Student: The target is a bacterial DUF523 domain-containing protein: MLVSACLLGCRCRWDGRDKLDAALVGRIGSDAVAFCPEEAAGLGTPRPRASFQGGDGEAVWSGKARVLDEHGRDVTRDFKRGAARALAAALGAGLTSAVLKEGSPSCGTGWVEVEGVRVGGVGVTAALFARAGLMTAPA

The starting antibody Fv is: VH: QVQLQQSGAELMKPGASVKISCKATGYTFTHYFLEWVKQRPGHGLEWIGEILPVVDLINYNEKFKGKATFTADTSSNTAYMQLSSLTSEDSAVYYCARFDYTGTKSVFYWGQGTSVTVSS VL: DIKMTQSPSSMYASLGERVTITCKASQDINNFLSWFQQKPGKSPKTLIYRASNLADGVPSRFSGSGSGQDYSLTISSLEYEDMGIYYCLQYFKFPATFGSGTKLEIK

Computed backbone of the complex, before any changes:
């Protein structure tokens, strides 16, 4: 099972913090494969906060939306690159499922922020995993 | 064992197109990035781009957009690169390579190369 | 594009000598750097990935170091089989870019 690294105590969020989920760690144990799509994209930690413009992660893969950081830079290609690297890591490890950090512009499975507003939708990584047939679940 | 078998050398005329194949064995073709690289004497190595076949995700180096076109045939585990409107600048050895992100490695497994010569 | 400045472009060294090849990126590449060796008429071979990790089957006399923009490949004691051309590659951002190469020859 691929798991967002911040849920396992890695300090790799945009703000340099984690989102350790002790209950999740207890359920999964040592068989989890940790991965941070945004760090794999080379965005760094800490980094400017990113949010969607024009739609969610599925809209990004359809060419209808983009991801901007708080400085107005277009980081869409970086988010796509990190998602693709996460998918390749999961598939290469033989994994069929992932637990992703909810609400993240990369990993959100049920909601994301678009133009500053919480909406139903998926992150860039979650969208790509769905297109590849990997099961995703929120943490 | 990972093996990438490329098609043979090509002698081409200016303005023509050529299609280079890269047949993969020993791994799950759809699950890994496949890279294309150009090597020309005096110009070193240039990354052309990559494909991730499972989702048909293609990334081109901007320098090669319009020159190179990637496809993949998952039924034969073969990737293709087509080079169009050939000029003498396209004379080179072209490599395919699998980029392995599994485990603790970020390792390239290279094909044997395909020499393309464009003559006047 | 991230430019990779590789030095030297060529060098001669003696057997047993310590050899260092450097690669400077035009911006921080966060250790997303590989080193390759290419012998005449052969495909490139990965030596180092993620700046400092030795690839499987590569002799321990090879090592990689550096961070940020500045990276090095070191051969602790040169052997005759180490002759060839060495390239660095950044794969941090697209397009991935190679250094111009270092030709290593034995005196």
């Amino acid at each position: 099972m691929l798991v967002s690294a911040c849920l396992l105590g890695c300090r790799c969020r945009w703000d340099g913090r984690d989102k350790l989920d002790a209950a999740l760690v207890g359920r999964i144990g040592s068989d989890a494969v940790a991965f941070c799509p945004e760090e794999a994209a080379g965005l760094g930690t800490p980094r400017p906060r990113a949010s969607f413009q024009g739609g969610d992660g599925e809209a990004v893969w359809s060419g209808k939306a983009r991801v901007l950081d708080e400085h107005g830079r277009d980081v869409t290609r970086d988010f796509k690159r990190g998602a693709a690297r996460a998918l390749a890591a999961a598939l290469g490890a033989g994994l069929t499922s992932a637990v992703l950090k909810e609400g993240s512009p990369s990993c959100g499975t049920g909601w994301v922020e678009v133009e500053g507003v919480r909406v139903g939708g998926v992150g860039v990584t979650a969208a790509l995993f769905a297109r590849a047939g990997l099961m995703t679940a929120p943490a | 064992q990972v093996q990438l078998q490329q098609s043979g050398a090509e002698l081409m005329k200016p303005g023509a197109s050529v299609k280079i194949s890269c047949k993969a064995t020993g791994y799950t073709f759809t699950h890994y990035f496949l890279e294309w690289v150009k090597q020309r004497p005096g110009h070193g190595l240039e990354w052309i781009g990559e494909i991730l076949p499972v989702v048909d995700l293609i990334n081109y180096n901007e320098k090669f957009k319009g020159k190179a076109t990637f496809t993949a045939d998952t039924s034969s585990n073969t990737a293709y690169m087509q080079l169009s409107s050939l000029t003498s600048e396209d004379s080179a050895v072209y490599y395919c390579a699998r980029f392995d992100y599994t485990g603790t490695k970020s390792v390239f497994y290279w094909g044997q190369g395909t020499s393309v010569t464009v003559s006047s | 594009d991230i430019k990779m400045t590789q030095s030297p472009s060529s060098m001669y060294a003696s057997l047993g000598e310590r050899v260092t090849i450097t690669c400077k990126a035009s911006q921080d590449i966060n250790n997303f750097l590989s080193w390759f060796q290419q012998k005449p008429g052969k495909s490139p071979k990965t030596l180092i990935y993620r700046a400092s990790n030795l690839a499987d089957g590569v002799p321990s006399r090879f090592s990689g170091s550096g961070s940020g923009q500045d990276y090095s490949l070191t051969i602790s004691s040169l052997e005759y089989e180490d002759m060839g051309i060495y390239y660095c590659l950044q794969y941090f951002k697209f397009p991935a870019t190679f250094g111009s190469g270092t030709k290593l020859e034995i005196k």

Tutor: All structures and outcomes here are computed predictions, with no experiment behind them.

Student: Numbering sequentially along each chain, the first design is H:L52W + L:Y91E, where H: means heavy, L: means light and target residues have no prefix. H:Leu52 grazes Ala84 and Leu87, while L:Tyr91 hydrogen-bonds through its backbone to Arg85. What happens?

Tutor: It ranks far worse, so the start remains the template, our best design so far. The antibody cannot be placed reliably on the target. Tryptophan's bulk or glutamate's charge could be responsible.

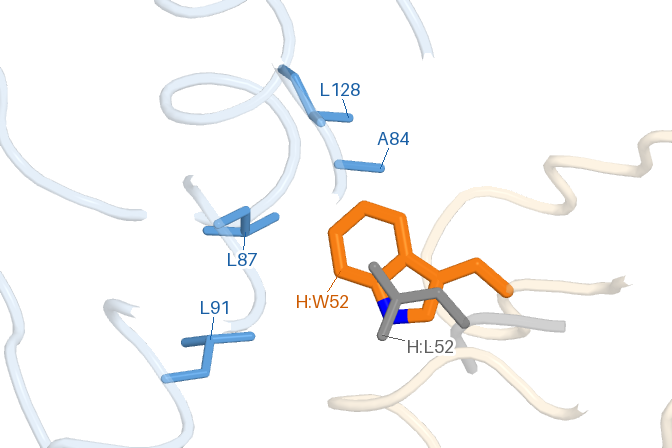
H:L52W is shown with the old side chain gray, the new one orange, and target residues Ala84, Leu87, Leu91 and Leu128 blue. Dashes in these pictures mark polar contacts in a single prediction; only those that persist from model to model count as bonds in the text.

Student: What about H:L52K alone, replacing that same leucine beside Ala84 and Leu87?

Tutor: That also ranks far worse, with no dependable binding geometry. Lysine probably brings a charge against a nonpolar helix face that cannot compensate for it.

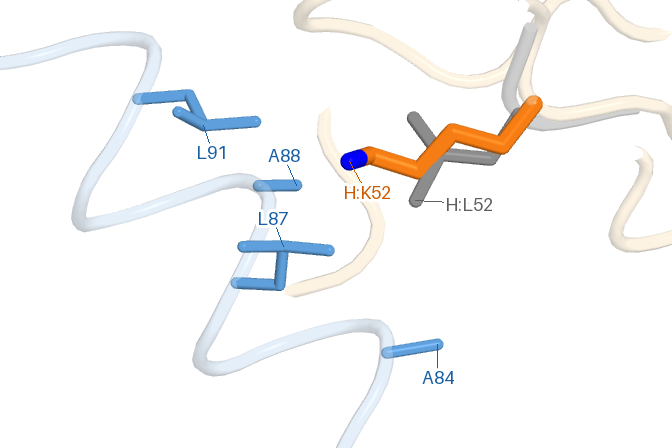
H:L52K is overlaid on the template's pose near Ala84, Leu87, Ala88 and Leu91.

Student: In CDR-H1, H:Tyr32 rests against Gly92. How does H:Y32H fare?

Tutor: It ranks better and becomes the template. The smaller histidine only brushes Gly92, so the contacts don't explain the gain.

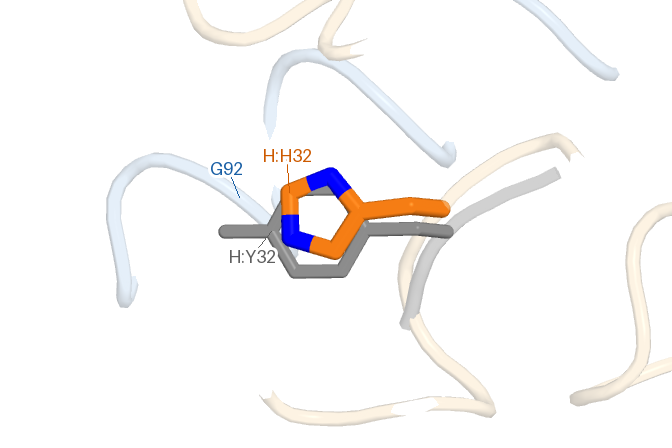
H:Y32H appears beside the target's Gly92.

Student: Now H:Leu52 sits against Ala84, and H:Thr102 in CDR-H3 meets Gly92 and Ala93. What does H:L52W + H:T102I do?

Tutor: The design ranks far worse, and its placement is uncertain. Tryptophan may crowd the helix, though neither design containing it separates its effect from its partner's.

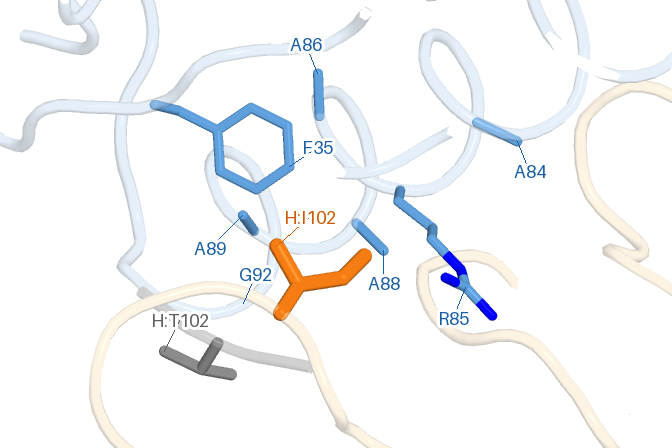
H:T102I is laid onto the template's pose, with Phe35, Ala88, Ala89 and Gly92 among its neighbours.

Student: H:Phe33 in CDR-H1 lies across Ala84, Arg85 and Ala88. And H:F33W?

Tutor: Far worse than the template, with no trustworthy complex to inspect. Alanines let a flat ring come close to the helix, and the larger indole probably overfills that space.

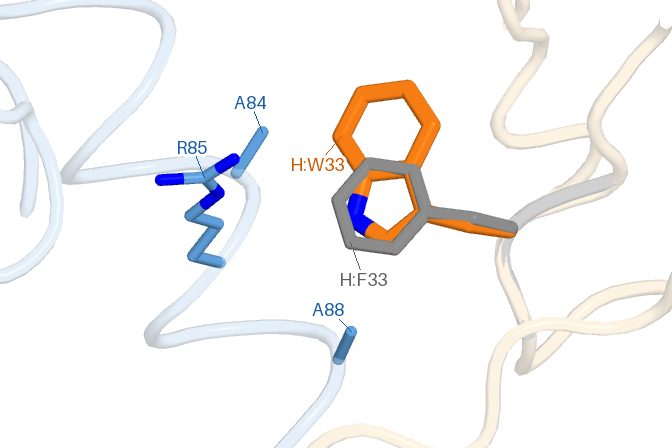
H:F33W is drawn with Ala84, Arg85 and Ala88.

Student: H:Y101H changes a CDR-H3 tyrosine that contacts Phe35 and Arg85. Where does it rank?

Tutor: It ranks far worse, and no clear docking emerges. Histidine may offer too little ring surface to cover both the phenylalanine and the arginine's side chain.

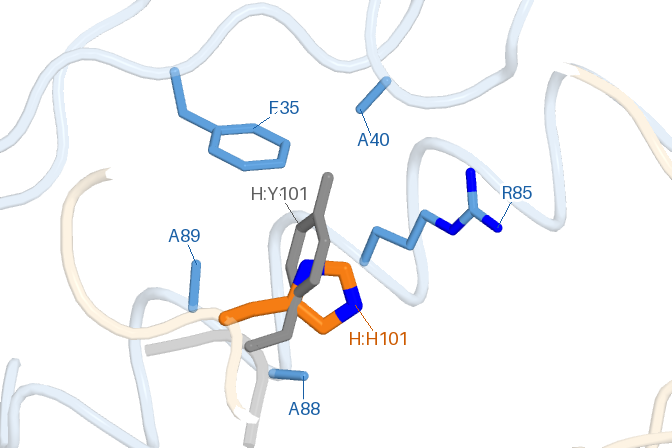
H:Y101H is shown among Phe35, Ala40, Arg85, Ala88 and Ala89.

Student: Consider H:H31I + H:T102H. H:His31 in CDR-H1 leans on Leu91, and H:Thr102 on Gly92 and Ala93.

Tutor: Together they rank far worse, leaving the new contacts unknown. Isoleucine's side chain cannot hydrogen-bond, and histidine may be too large in place of threonine, but either substitution could be the cause.

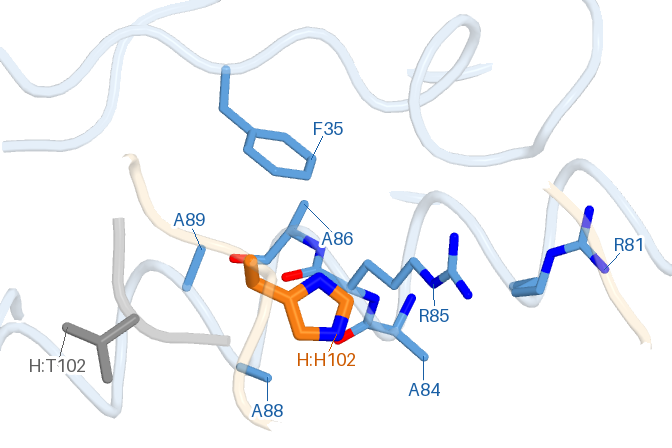
H:T102H is superimposed on the template's pose near Phe35, Arg85, Ala88 and Ala89.

Student: H:Gly103 in CDR-H3 lightly touches Val33, Phe35 and Ala89. What comes of H:G103D?

Tutor: This one ranks worse. The aspartate skims Ala34 and Phe35, and H:Thr102 loses contact with Gly92 and Ala93. A charged group likely suits this nonpolar strand poorly.

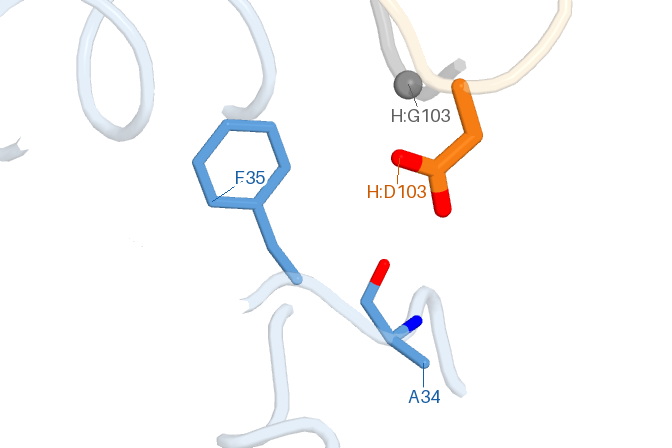
H:G103D appears by Ala34 and Phe35, with the old binder laid onto the new pose.

Student: And the opposite charge at that glycine, H:G103R?

Tutor: It ranks far worse than the template. Arginine does settle against Phe35, while H:Thr102 again leaves Gly92 and Ala93. The site seems to disfavor either charge, and bulk may add to the cost. A new contact alone doesn't make a better design.

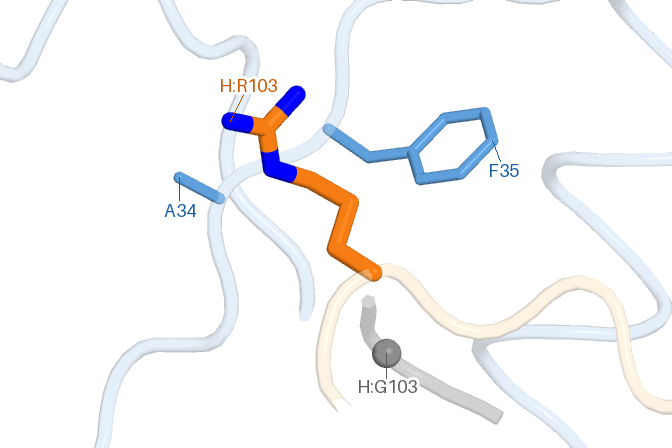
H:G103R is drawn near Ala34 and Phe35, with the old binder overlaid on the new pose.

Student: How about H:F33Y + H:V55I? H:Phe33 covers Ala84, Arg85 and Ala88, and H:Val55 in CDR-H2 nestles among Leu87, Leu128 and Ala132.

Tutor: The pair ranks far worse and yields no reliable arrangement. The additions are just a hydroxyl and a methyl, which suggests that at least one site has little room to spare.

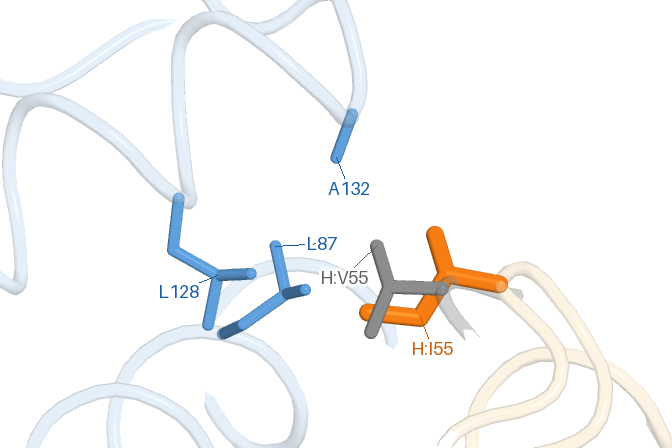
H:V55I is shown with Leu87, Leu128 and Ala132.

Student: Next door, H:Val54 touches Leu91. What is the result of H:V54L?

Tutor: A far worse ranking, with the complex unresolved. Both residues are hydrophobic, so leucine's extra reach or different branching is the likelier problem.

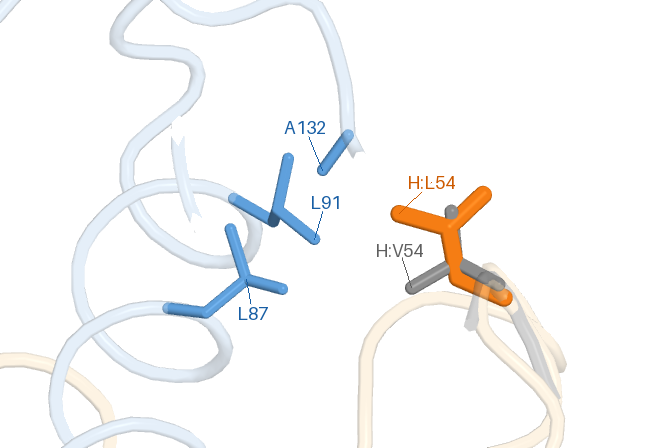
H:V54L appears alongside Leu87, Leu91 and Ala132.

Student: Take H:L52R + L:Y91F. H:Leu52 contacts Ala84, and the backbone of L:Tyr91 bonds to Arg85.

Tutor: That ranks far worse, without a credible placement. Phenylalanine could keep a backbone bond, and the lysine result makes me suspect the arginine, but this design doesn't isolate it.

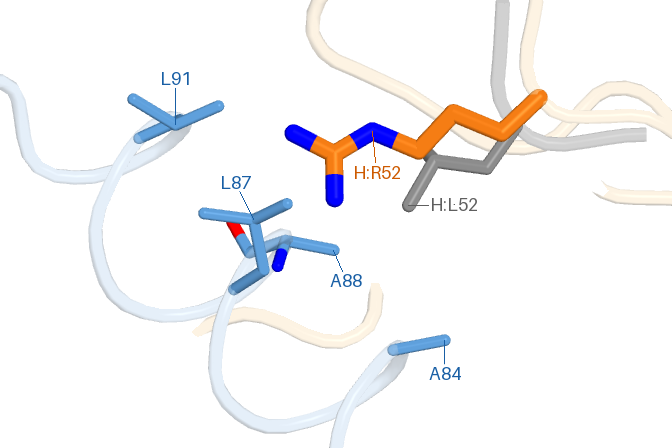
H:L52R is placed on the template's pose beside Ala84, Leu87, Ala88 and Leu91.

Student: In H:T102S + L:F94Y, the old threonine meets Gly92 and Ala93, and the CDR-L3 phenylalanine lies against Arg81. How does it compare?

Tutor: It ranks about level, so the template stays. H:Ser102 keeps Gly92 but loses Ala93, while L:Tyr94 reaches Arg77 as well as Arg81. Both may be tolerated, or their effects may cancel.

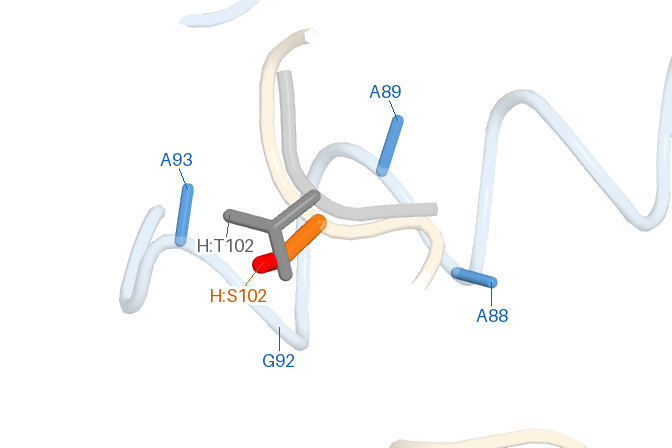
H:T102S is drawn with Ala88, Ala89, Gly92 and Ala93.

Student: L:Ala96 in CDR-L3 has no consistent contact with the target. What does L:A96Y give?

Tutor: A design that ranks better and takes over as the template. L:Tyr96 hydrogen-bonds to Arg85. Elsewhere, H:Val55 gains contact with Arg131, and L:Lys93 with Arg81. Tyrosine probably spans a gap that alanine leaves open, giving Arg85 another polar partner.

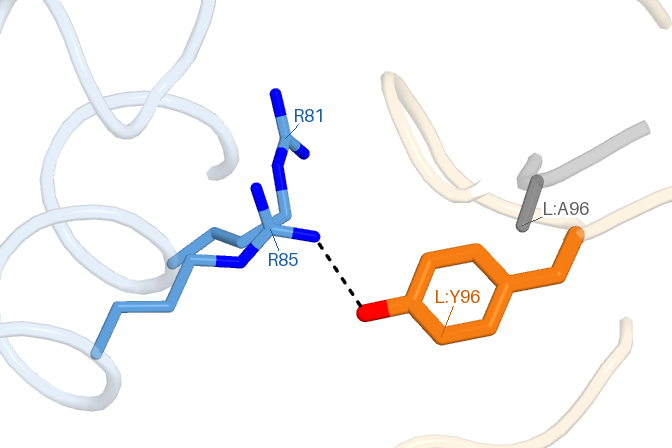
L:A96Y is shown near Arg81 and Arg85.

Student: In this template, H:Gly103 shares a backbone-to-backbone hydrogen bond with Ala89. L:Phe92 touches Gly42 and bonds through its backbone to Arg81. What about H:G103S + L:F92V?

Tutor: It ranks better, and both substitutions are carried forward. H:Ser103 only grazes Val33, Ala34, Phe35 and Ala89, without glycine's bond. L:Val92 keeps the phenylalanine's contacts, and L:Phe32 now reaches Gly42. L:Lys93 stops packing against Arg81, and H:Thr102 loses Gly92 and Ala93, so that loss alone is unlikely to explain H:G103D or H:G103R. Small, neutral serine may fit the strand, or valine may make room for L:Phe32, but neither can take sole credit.

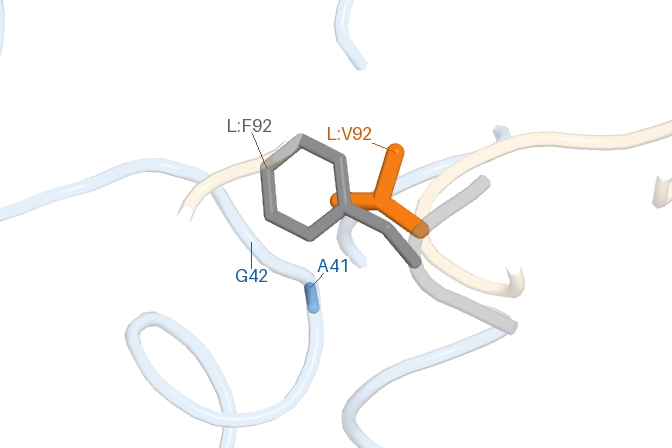
L:F92V appears next to Ala41 and Gly42.

Student: Which design is best overall?

Tutor: The one carrying H:Y32H + H:G103S + L:F92V + L:A96Y. It ranks far better than the start and has a confidently predicted interface. Its sequence is: VH: QVQLQQSGAELMKPGASVKISCKATGYTFTHHFLEWVKQRPGHGLEWIGEILPVVDLINYNEKFKGKATFTADTSSNTAYMQLSSLTSEDSAVYYCARFDYTSTKSVFYWGQGTSVTVSS VL: DIKMTQSPSSMYASLGERVTITCKASQDINNFLSWFQQKPGKSPKTLIYRASNLADGVPSRFSGSGSGQDYSLTISSLEYEDMGIYYCLQYVKFPYTFGSGTKLEIK

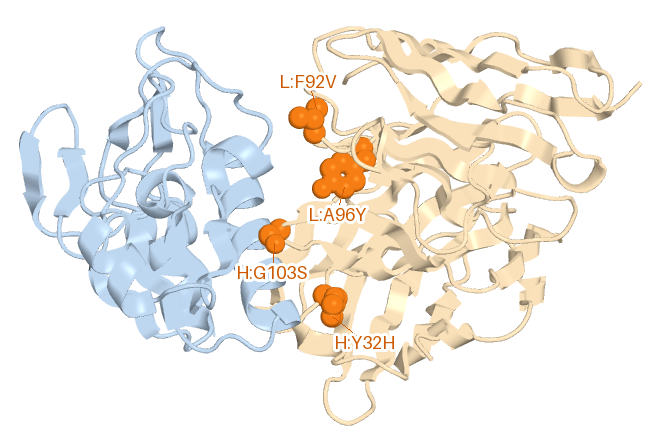
The final complex shows the target in pale blue, the binder in pale orange and the side chains that differ from the start as orange spheres.

Student: So what does this target want from a binder?

Tutor: The predictions favor closely fitted, nonpolar side chains along the helix from Ala84 to Leu91. H:Phe33 covers Ala84, Arg85 and Ala88, H:Leu52 meets Ala84, H:Val54 meets Leu91, and H:Val55 bridges Leu87 to Leu128 and Ala132. Around them, H:His31 hydrogen-bonds to the backbone of Leu91, H:Leu57 touches Trp61, and H:Tyr101 spreads its ring over Phe35, Ala40 and Arg85.

From the light chain, they favor polar partners for the target's charges. The backbones of L:Tyr91 and L:Val92 bond to Arg85 and Arg81 respectively, L:Tyr96 adds a hydrogen bond to Arg85, and L:Lys93 forms a salt bridge with Asp78, though it sits near the like charge of Arg81. L:Phe94 and L:Phe32 supply aromatic packing.

They disfavor enlarging H:Phe33 or H:Val54, shrinking H:Tyr101 to histidine, and putting charge at H:52 or H:103, the latter being best kept small and neutral. The predicted ranking rewards preserving the snug hydrophobic patch and adding reach where a polar partner is available.